# Nanobody mutations at a helical surface of a PqqD family protein

The nanobody covers a largely helical surface of a PqqD family protein from Actinomycetota. Leucine, alanine, valine and phenylalanine form a nonpolar patch there, bordered by glutamate and glutamine side chains and by a neighbouring stretch of β-strand. All structures and binding effects described here are computed, so they are plausible estimates and not measurements.

Target sequence: MQGLPTLAAMAAHPAQVPRLDITETDDGLVVFQPETRRVHHLNVTAALIFELCTGANSDEQIVALVQQAFGLDEAPTAEVATVMASLRAEQLIA

Starting nanobody: QVQLVESGGGLVQVGGSLRLSCVVSGSVRIAISMGWYRQAPGKRREMVADILLSGRMNYAGSVKGRFTISRDNAKKTSYLQMNNVKPEDTGVYYCRLELADDYWGQGTQVTVSS

In silico complex, binder last:
Amino acid sequence: MQGLPTLAAMAAHPAQVPRLDITETDDGLVVFQPETRRVHHLNVTAALIFELCTGANSDEQIVALVQQAFGLDEAPTAEVATVMASLRAEQLIA
Amino acid sequence: QVQLVESGGGLVQVGGSLRLSCVVSGSVRIAISMGWYRQAPGKRREMVADILLSGRMNYAGSVKGRFTISRDNAKKTSYLQMNNVKPEDTGVYYCRLELADDYWGQGTQVTVSS
Repeated sequence: MQGLPTLAAMAAHPAQVPRLDITETDDGLVVFQPETRRVHHLNVTAALIFELCTGANSDEQIVALVQQAFGLDEAPTAEVATVMASLRAEQLIA
Repeated sequence: QVQLVESGGGLVQVGGSLRLSCVVSGSVRIAISMGWYRQAPGKRREMVADILLSGRMNYAGSVKGRFTISRDNAKKTSYLQMNNVKPEDTGVYYCRLELADDYWGQGTQVTVSS
């Protein structure tokens, strides 16, 4: 049974959901989702990850880009995974 | 659309100083890094300096101690202060903004004359 890793790979290019109102702040982003009328405050780290969710990057590529952006010695795999899970739970990315 | 507009290039005497600016406009709100690259005639484009989202700065060895990169996030602007310029600093200087994709400015000519 080889379908599960393949399905994960096909779904592993996260993208922002459509129709979000995004406002830049000094320390991140404010994202308004009109359909749910919810406001989300993203700190700098979450904002960067959210911006990288273009549909063109895998989770692994996003981890590497976040590592580069903050000059980290080790890949922030767990932190990125936590932020990604939160963004999915808030219906900001798919 | 993302647009990068460079300014500040021109003619400068050996040992002199010049300040380059790059203003970012358009839909990009947060970038991994902002940086400056240069290309001399007959050579490949090379990194000069960049500044990461964290504020960490990196310099090519040939410019370290002479050039300083900075950024002003409120103005979405990066600066390259070029001091004690040398003939080998002559070239076209390009602003780069990195996110998932690379964005480049049009380039600004710096010519160091004796």

Numbering runs sequentially along each chain and follows no antibody scheme. In the starting model, the binder's CDR1 residues R29, I30 and I32 span the site from target I22 to A69. L53 and S54 of CDR2 gather around target A69 and F70, while E98 and L99 of CDR3 meet target Q68 and L52, respectively. Each design is compared with the reference, the best design so far, which is initially the starting nanobody.

## L52T

L52T, in the binder's CDR2, is predicted to impair binding. The original leucine only grazes target Q68, A69 and G71, at the end of a helix, yet with threonine the complex has no reliable model. The smaller, more polar side chain may remove nonpolar bulk that supports the loop.

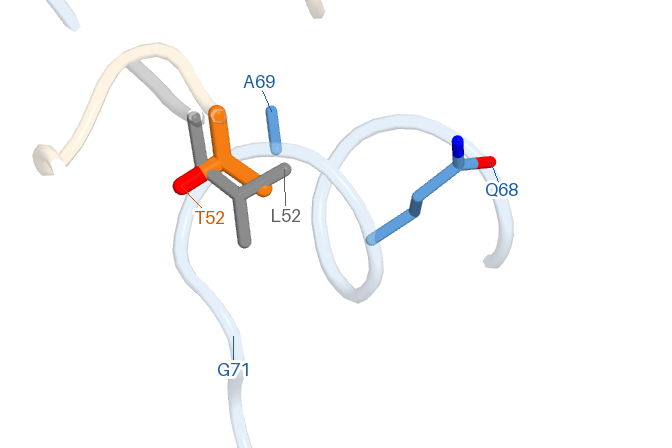
L52T near target Q68, A69 and G71, with the old side chain in gray, the new one in orange and target residues in blue. Dashes in these pictures mark polar contacts in a single prediction; only those that persist from model to model count as bonds in the text.

## A100F

The CDR3 mutation A100F is also predicted to impair binding. Alanine makes marginal contact with target L52, N57 and L65, and phenylalanine leaves the binder's placement uncertain. The space beside these residues may be too tight for an aromatic ring.

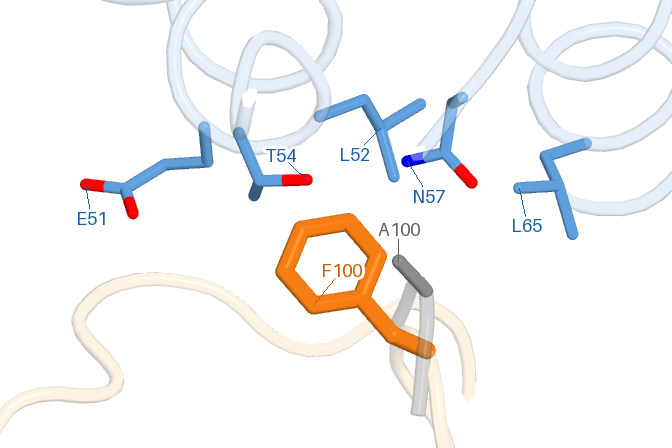
A100F with target E51, L52, T54, N57 and L65.

## I30W

With I30W in CDR1, predicted binding is impaired. Isoleucine rests against A47 and L48 on a target helix, whereas the tryptophan design finds no dependable binding position. Both side chains are hydrophobic, so the likely problem is the size and flat shape of the indole.

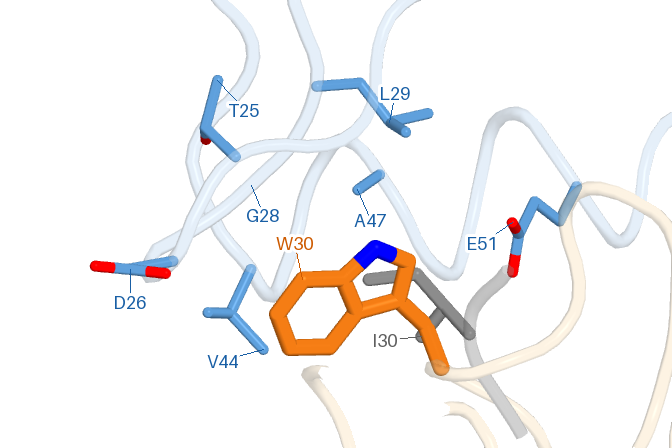
I30W among target T25, D26, G28, L29, V44, A47 and E51.

## E98D

E98D, in CDR3, is predicted to leave binding about the same. Glutamate forms a hydrogen bond with target Q68, which the shorter aspartate only brushes. That bond appears to contribute little, as is common where water competes for polar groups. The reference keeps E98.

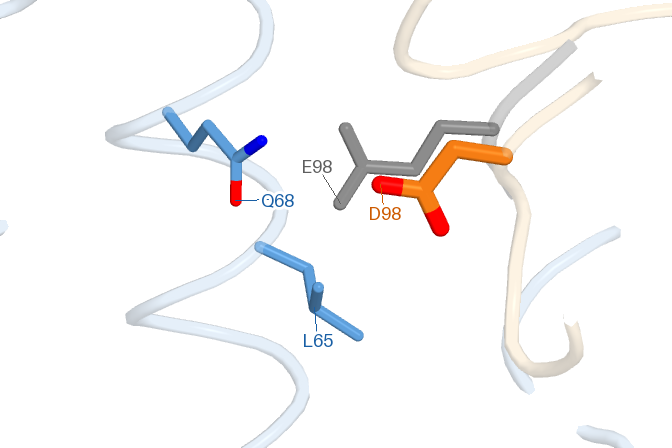
E98D beside target L65 and Q68.

## L52R

Arginine in CDR2, L52R, is predicted to impair binding. The light contacts of leucine with target Q68, A69 and G71 give way to an unreliable model. None of these residues offers a complementary charge, so a long cationic side chain probably has little to gain here.

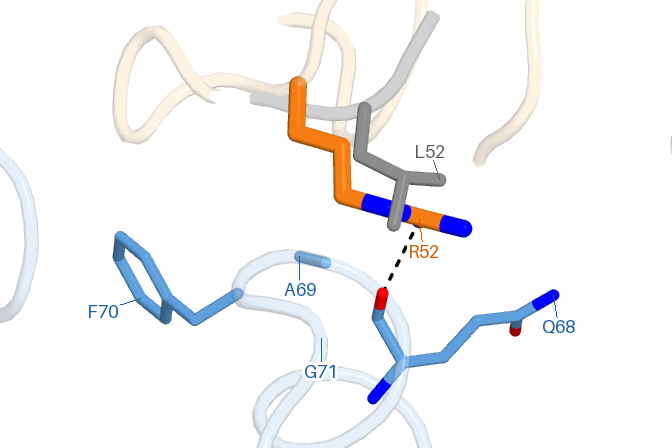
L52R with target Q68, A69, F70 and G71.

## L52A

The binder mutation L52A likewise impairs predicted binding. Trimming the side chain to a methyl group removes most of what approaches target Q68, A69 and G71, and the complex cannot be modelled with confidence. Since alanine adds neither charge nor polarity, nonpolar volume itself seems to matter.

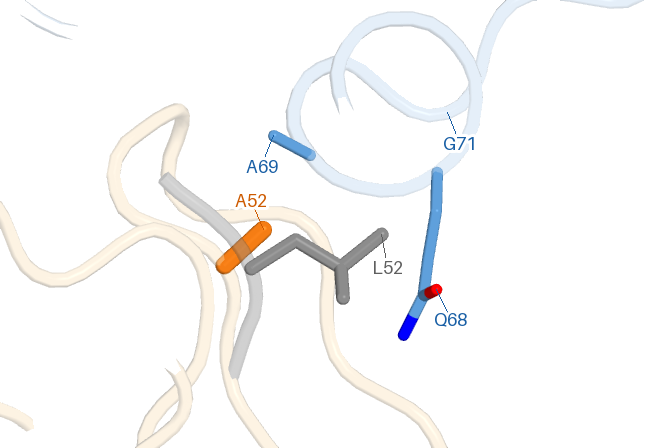
L52A laid onto the earlier design's pose, beside target Q68, A69 and G71.

## I30N

I30N is predicted to impair binding. Asparagine puts a polar amide where the CDR1 isoleucine covers target A47 and L48, whose side chains cannot form hydrogen bonds, and no trustworthy arrangement emerges. Together with I30W, this suggests a need for an aliphatic side chain of moderate size.

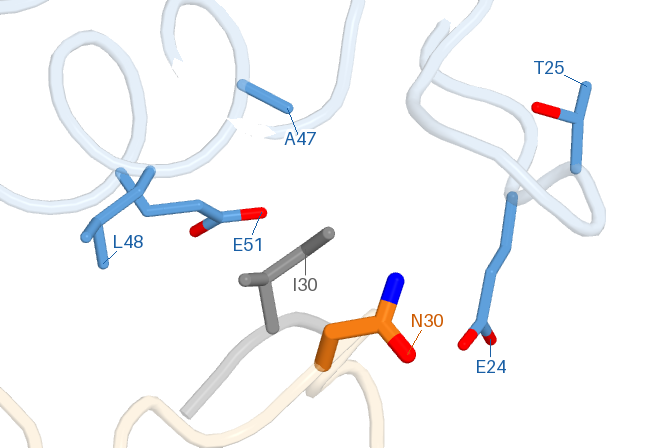
I30N laid onto the earlier design's pose, with target E24, T25, A47, L48 and E51.

## S54P

For S54P in CDR2, the prediction is impaired binding. Serine lies against target F70 and shares a backbone-to-backbone hydrogen bond with target A69; with proline, the docking becomes uncertain. Proline lacks a backbone NH and restricts the loop's conformation, either of which could disrupt that bond.

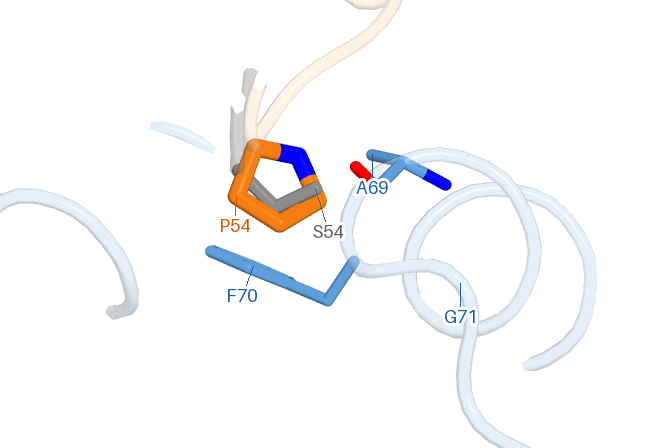
S54P next to target A69, F70 and G71.

## L53H

L53H, one position earlier in CDR2, is predicted to impair binding. Leucine nestles among target V44, L48, A69 and F70, and its backbone also bonds to that of A69. The histidine design yields no convincing complex, plausibly because a polar ring suits this hydrophobic cluster poorly.

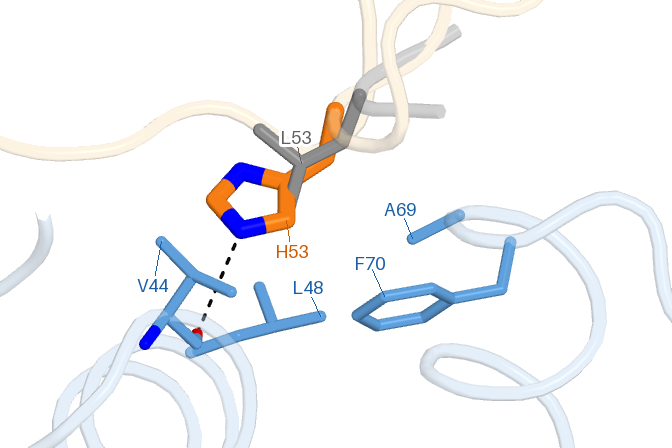
L53H among target V44, L48, A69 and F70.

## L52I

L52I in CDR2 is predicted to improve binding. Where leucine only skims target Q68, A69 and G71, isoleucine sits firmly against A69 and F70. It retains leucine's nonpolar volume but branches closer to the backbone, which apparently fits the end of the helix better. Branching alone seems insufficient, since threonine branches at the same carbon. This design becomes the reference.

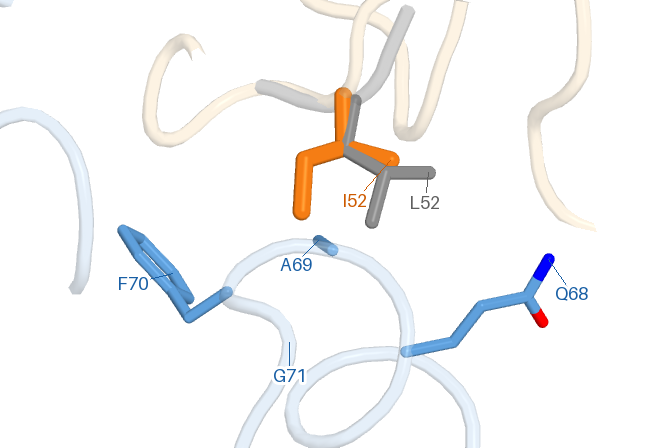
L52I with target Q68, A69, F70 and G71.

## I32V

Added to L52I, the CDR1 mutation I32V is predicted to improve binding greatly. Valine contacts the same target residues as isoleucine, L65, Q68 and A69, so the contacts do not explain the gain. One possibility is that losing a methyl group relieves crowding and lets the binder settle against the helix. The reference now carries I32V and L52I.

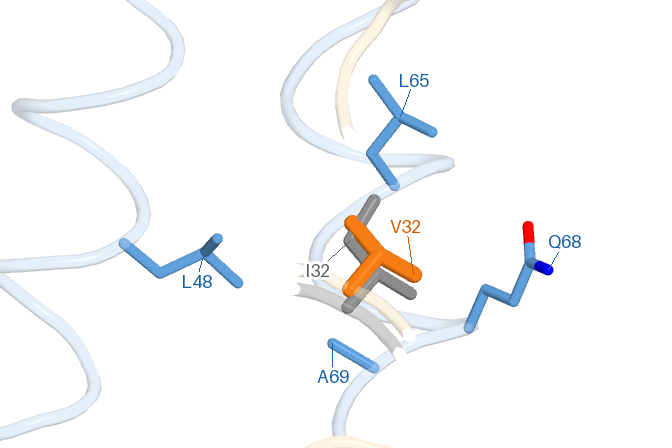
I32V with target L48, L65, Q68 and A69.

## S54A and E98Q

Together, S54A in CDR2 and E98Q in CDR3 are predicted to improve binding. Alanine preserves serine's contact with target F70 and its backbone hydrogen bond to A69, while glutamine preserves the hydrogen bond to target Q68. Removing a hydroxyl beside an aromatic ring, or a charge facing a neutral partner, could lower the cost of shedding water. Neither mutation is tested alone, so the gain belongs to the pair, and both enter the reference.

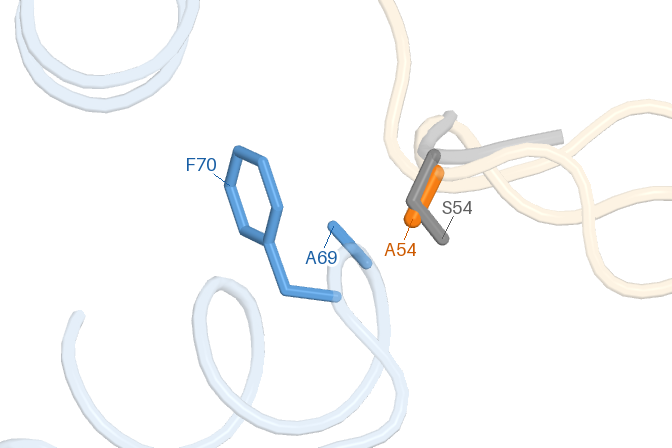
S54A beside target A69 and F70.

## M34L and N58D

Combining M34L in CDR1 with N58D in CDR2 has essentially no predicted effect on binding. Neither position makes persistent contact with the target before or after mutation, which is consistent with the neutral result. Neither change is retained.

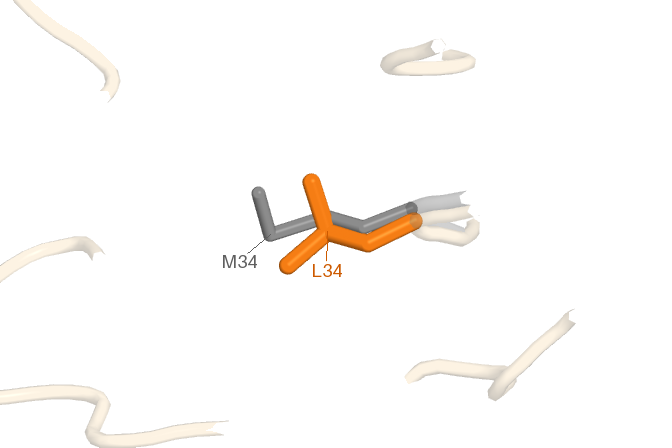
M34L, with no target residue close enough to be drawn.

## L53E

L53E in CDR2 is predicted to impair binding severely. Glutamate keeps the backbone hydrogen bond to target A69 and still touches V44, A69 and F70, but loses leucine's contact with target L48. Placing a carboxylate in this nonpolar cluster probably carries a high desolvation cost. As with histidine, a polar side chain is a poor substitute, here even with most contacts intact.

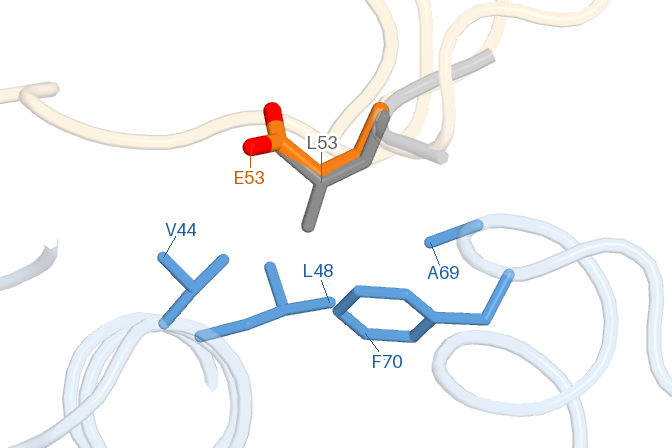
L53E among target V44, L48, A69 and F70.

## V28I

Predicted binding is about unchanged by V28I in CDR1. Valine has a glancing contact with target E51, and isoleucine an equally light one with target E24. The position appears peripheral, with little for an extra methyl group to bury, and the reference keeps valine.

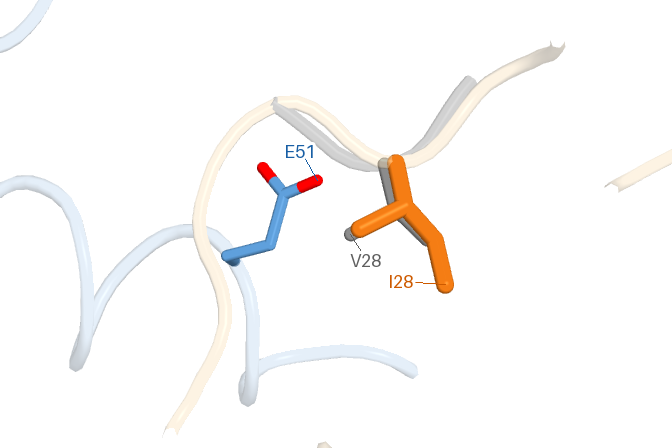
V28I near target E51.

## V32P and I52L

The pair V32P and I52L is predicted to impair binding sharply. In the reference, the binder's V32 meets target L65, Q68 and A69, and its I52 meets A69; after mutation, no credible complex is obtained. I52L undoes an earlier gain, but the starting design docks with leucine there, which casts suspicion on proline distorting CDR1. The two effects are not separated, however.

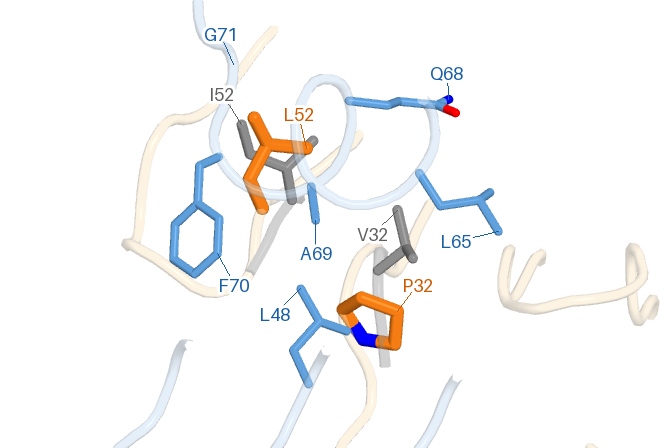
V32P and I52L with target L48, L65, Q68, A69, F70 and G71.

## A31N

A31N in CDR1 strongly impairs predicted binding. Alanine and asparagine both touch target L48 only lightly, but the mutation costs the nearby binder residue R29 its packing against target E51. The larger, polar side chain may shift the loop, in which case alanine matters more for the shape of CDR1 than for its own contact.

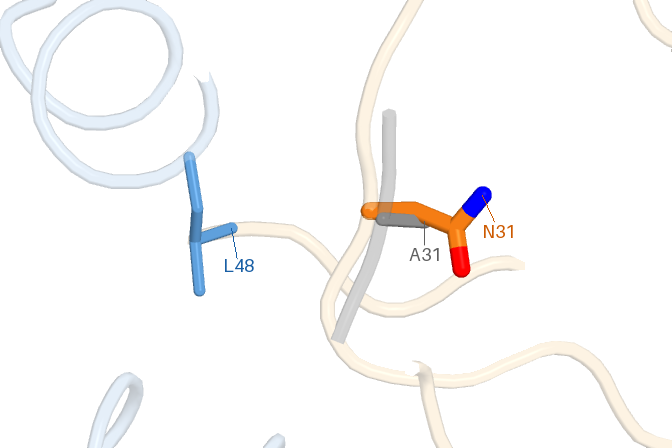
A31N beside target L48.

## L99S

L99S in CDR3 is predicted to make little difference to binding. Leucine leans on target L52, while serine has only faint contacts with target E51, L52 and L65. This hydrophobic contact thus seems less important than those of binder I30 and L53. The reference retains L99.

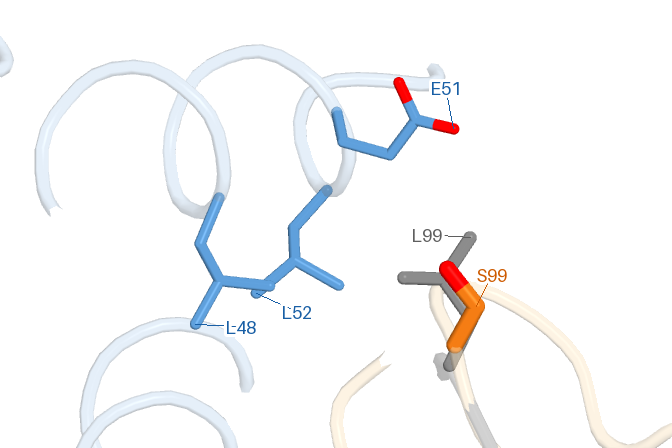
L99S with target L48, E51 and L52.

## The final design

The best design carries I32V, L52I, S54A and E98Q. It is predicted to bind far better than the starting nanobody, and its interface is modelled with confidence.

Final nanobody: QVQLVESGGGLVQVGGSLRLSCVVSGSVRIAVSMGWYRQAPGKRREMVADIILAGRMNYAGSVKGRFTISRDNAKKTSYLQMNNVKPEDTGVYYCRLQLADDYWGQGTQVTVSS

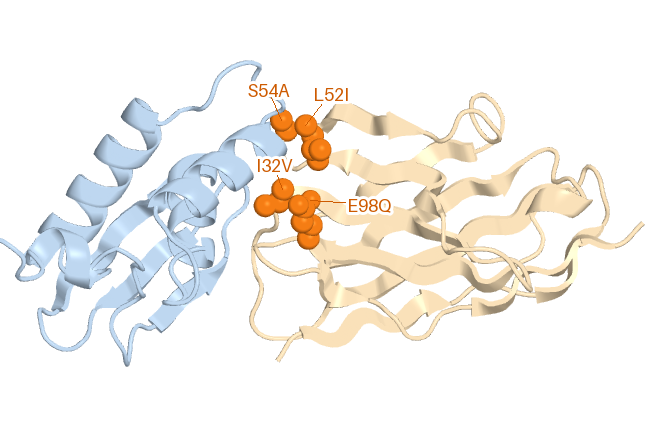
The whole final complex, with the target in pale blue, the binder in pale orange and side chains that differ from the start as orange spheres.

## What the predictions favor on this target

The predictions favor compact aliphatic side chains from CDR1 and CDR2 over the target's helical patch. Binder position 30 suits isoleucine against target A47 and L48, and position 53 suits leucine among target V44, L48, A69 and F70. Valine is preferred at 32, facing target L65, Q68 and A69, and isoleucine at 52, against target A69. Fit matters as well as hydrophobicity, since very small changes at 32 and 52 improve predicted binding.

Polar interactions surround this core. The backbones of binder positions 53 and 54 form hydrogen bonds with target A69. Binder R29 lies along target I22, E24 and L29 and forms a salt bridge with E51, while framework residue K76 pairs with target E24; neither binder residue is mutated, so their importance is untested. A54 and Q98 are favored as a pair, and positions 28, 34, 58 and 99 tolerate the substitutions tried.

The predictions argue against polar or charged side chains at binder positions 30, 52 and 53, and against shrinking 52 to alanine. They also disfavor large aromatic rings at 30 and 100, asparagine in place of the small A31, and proline at 54 and probably at 32.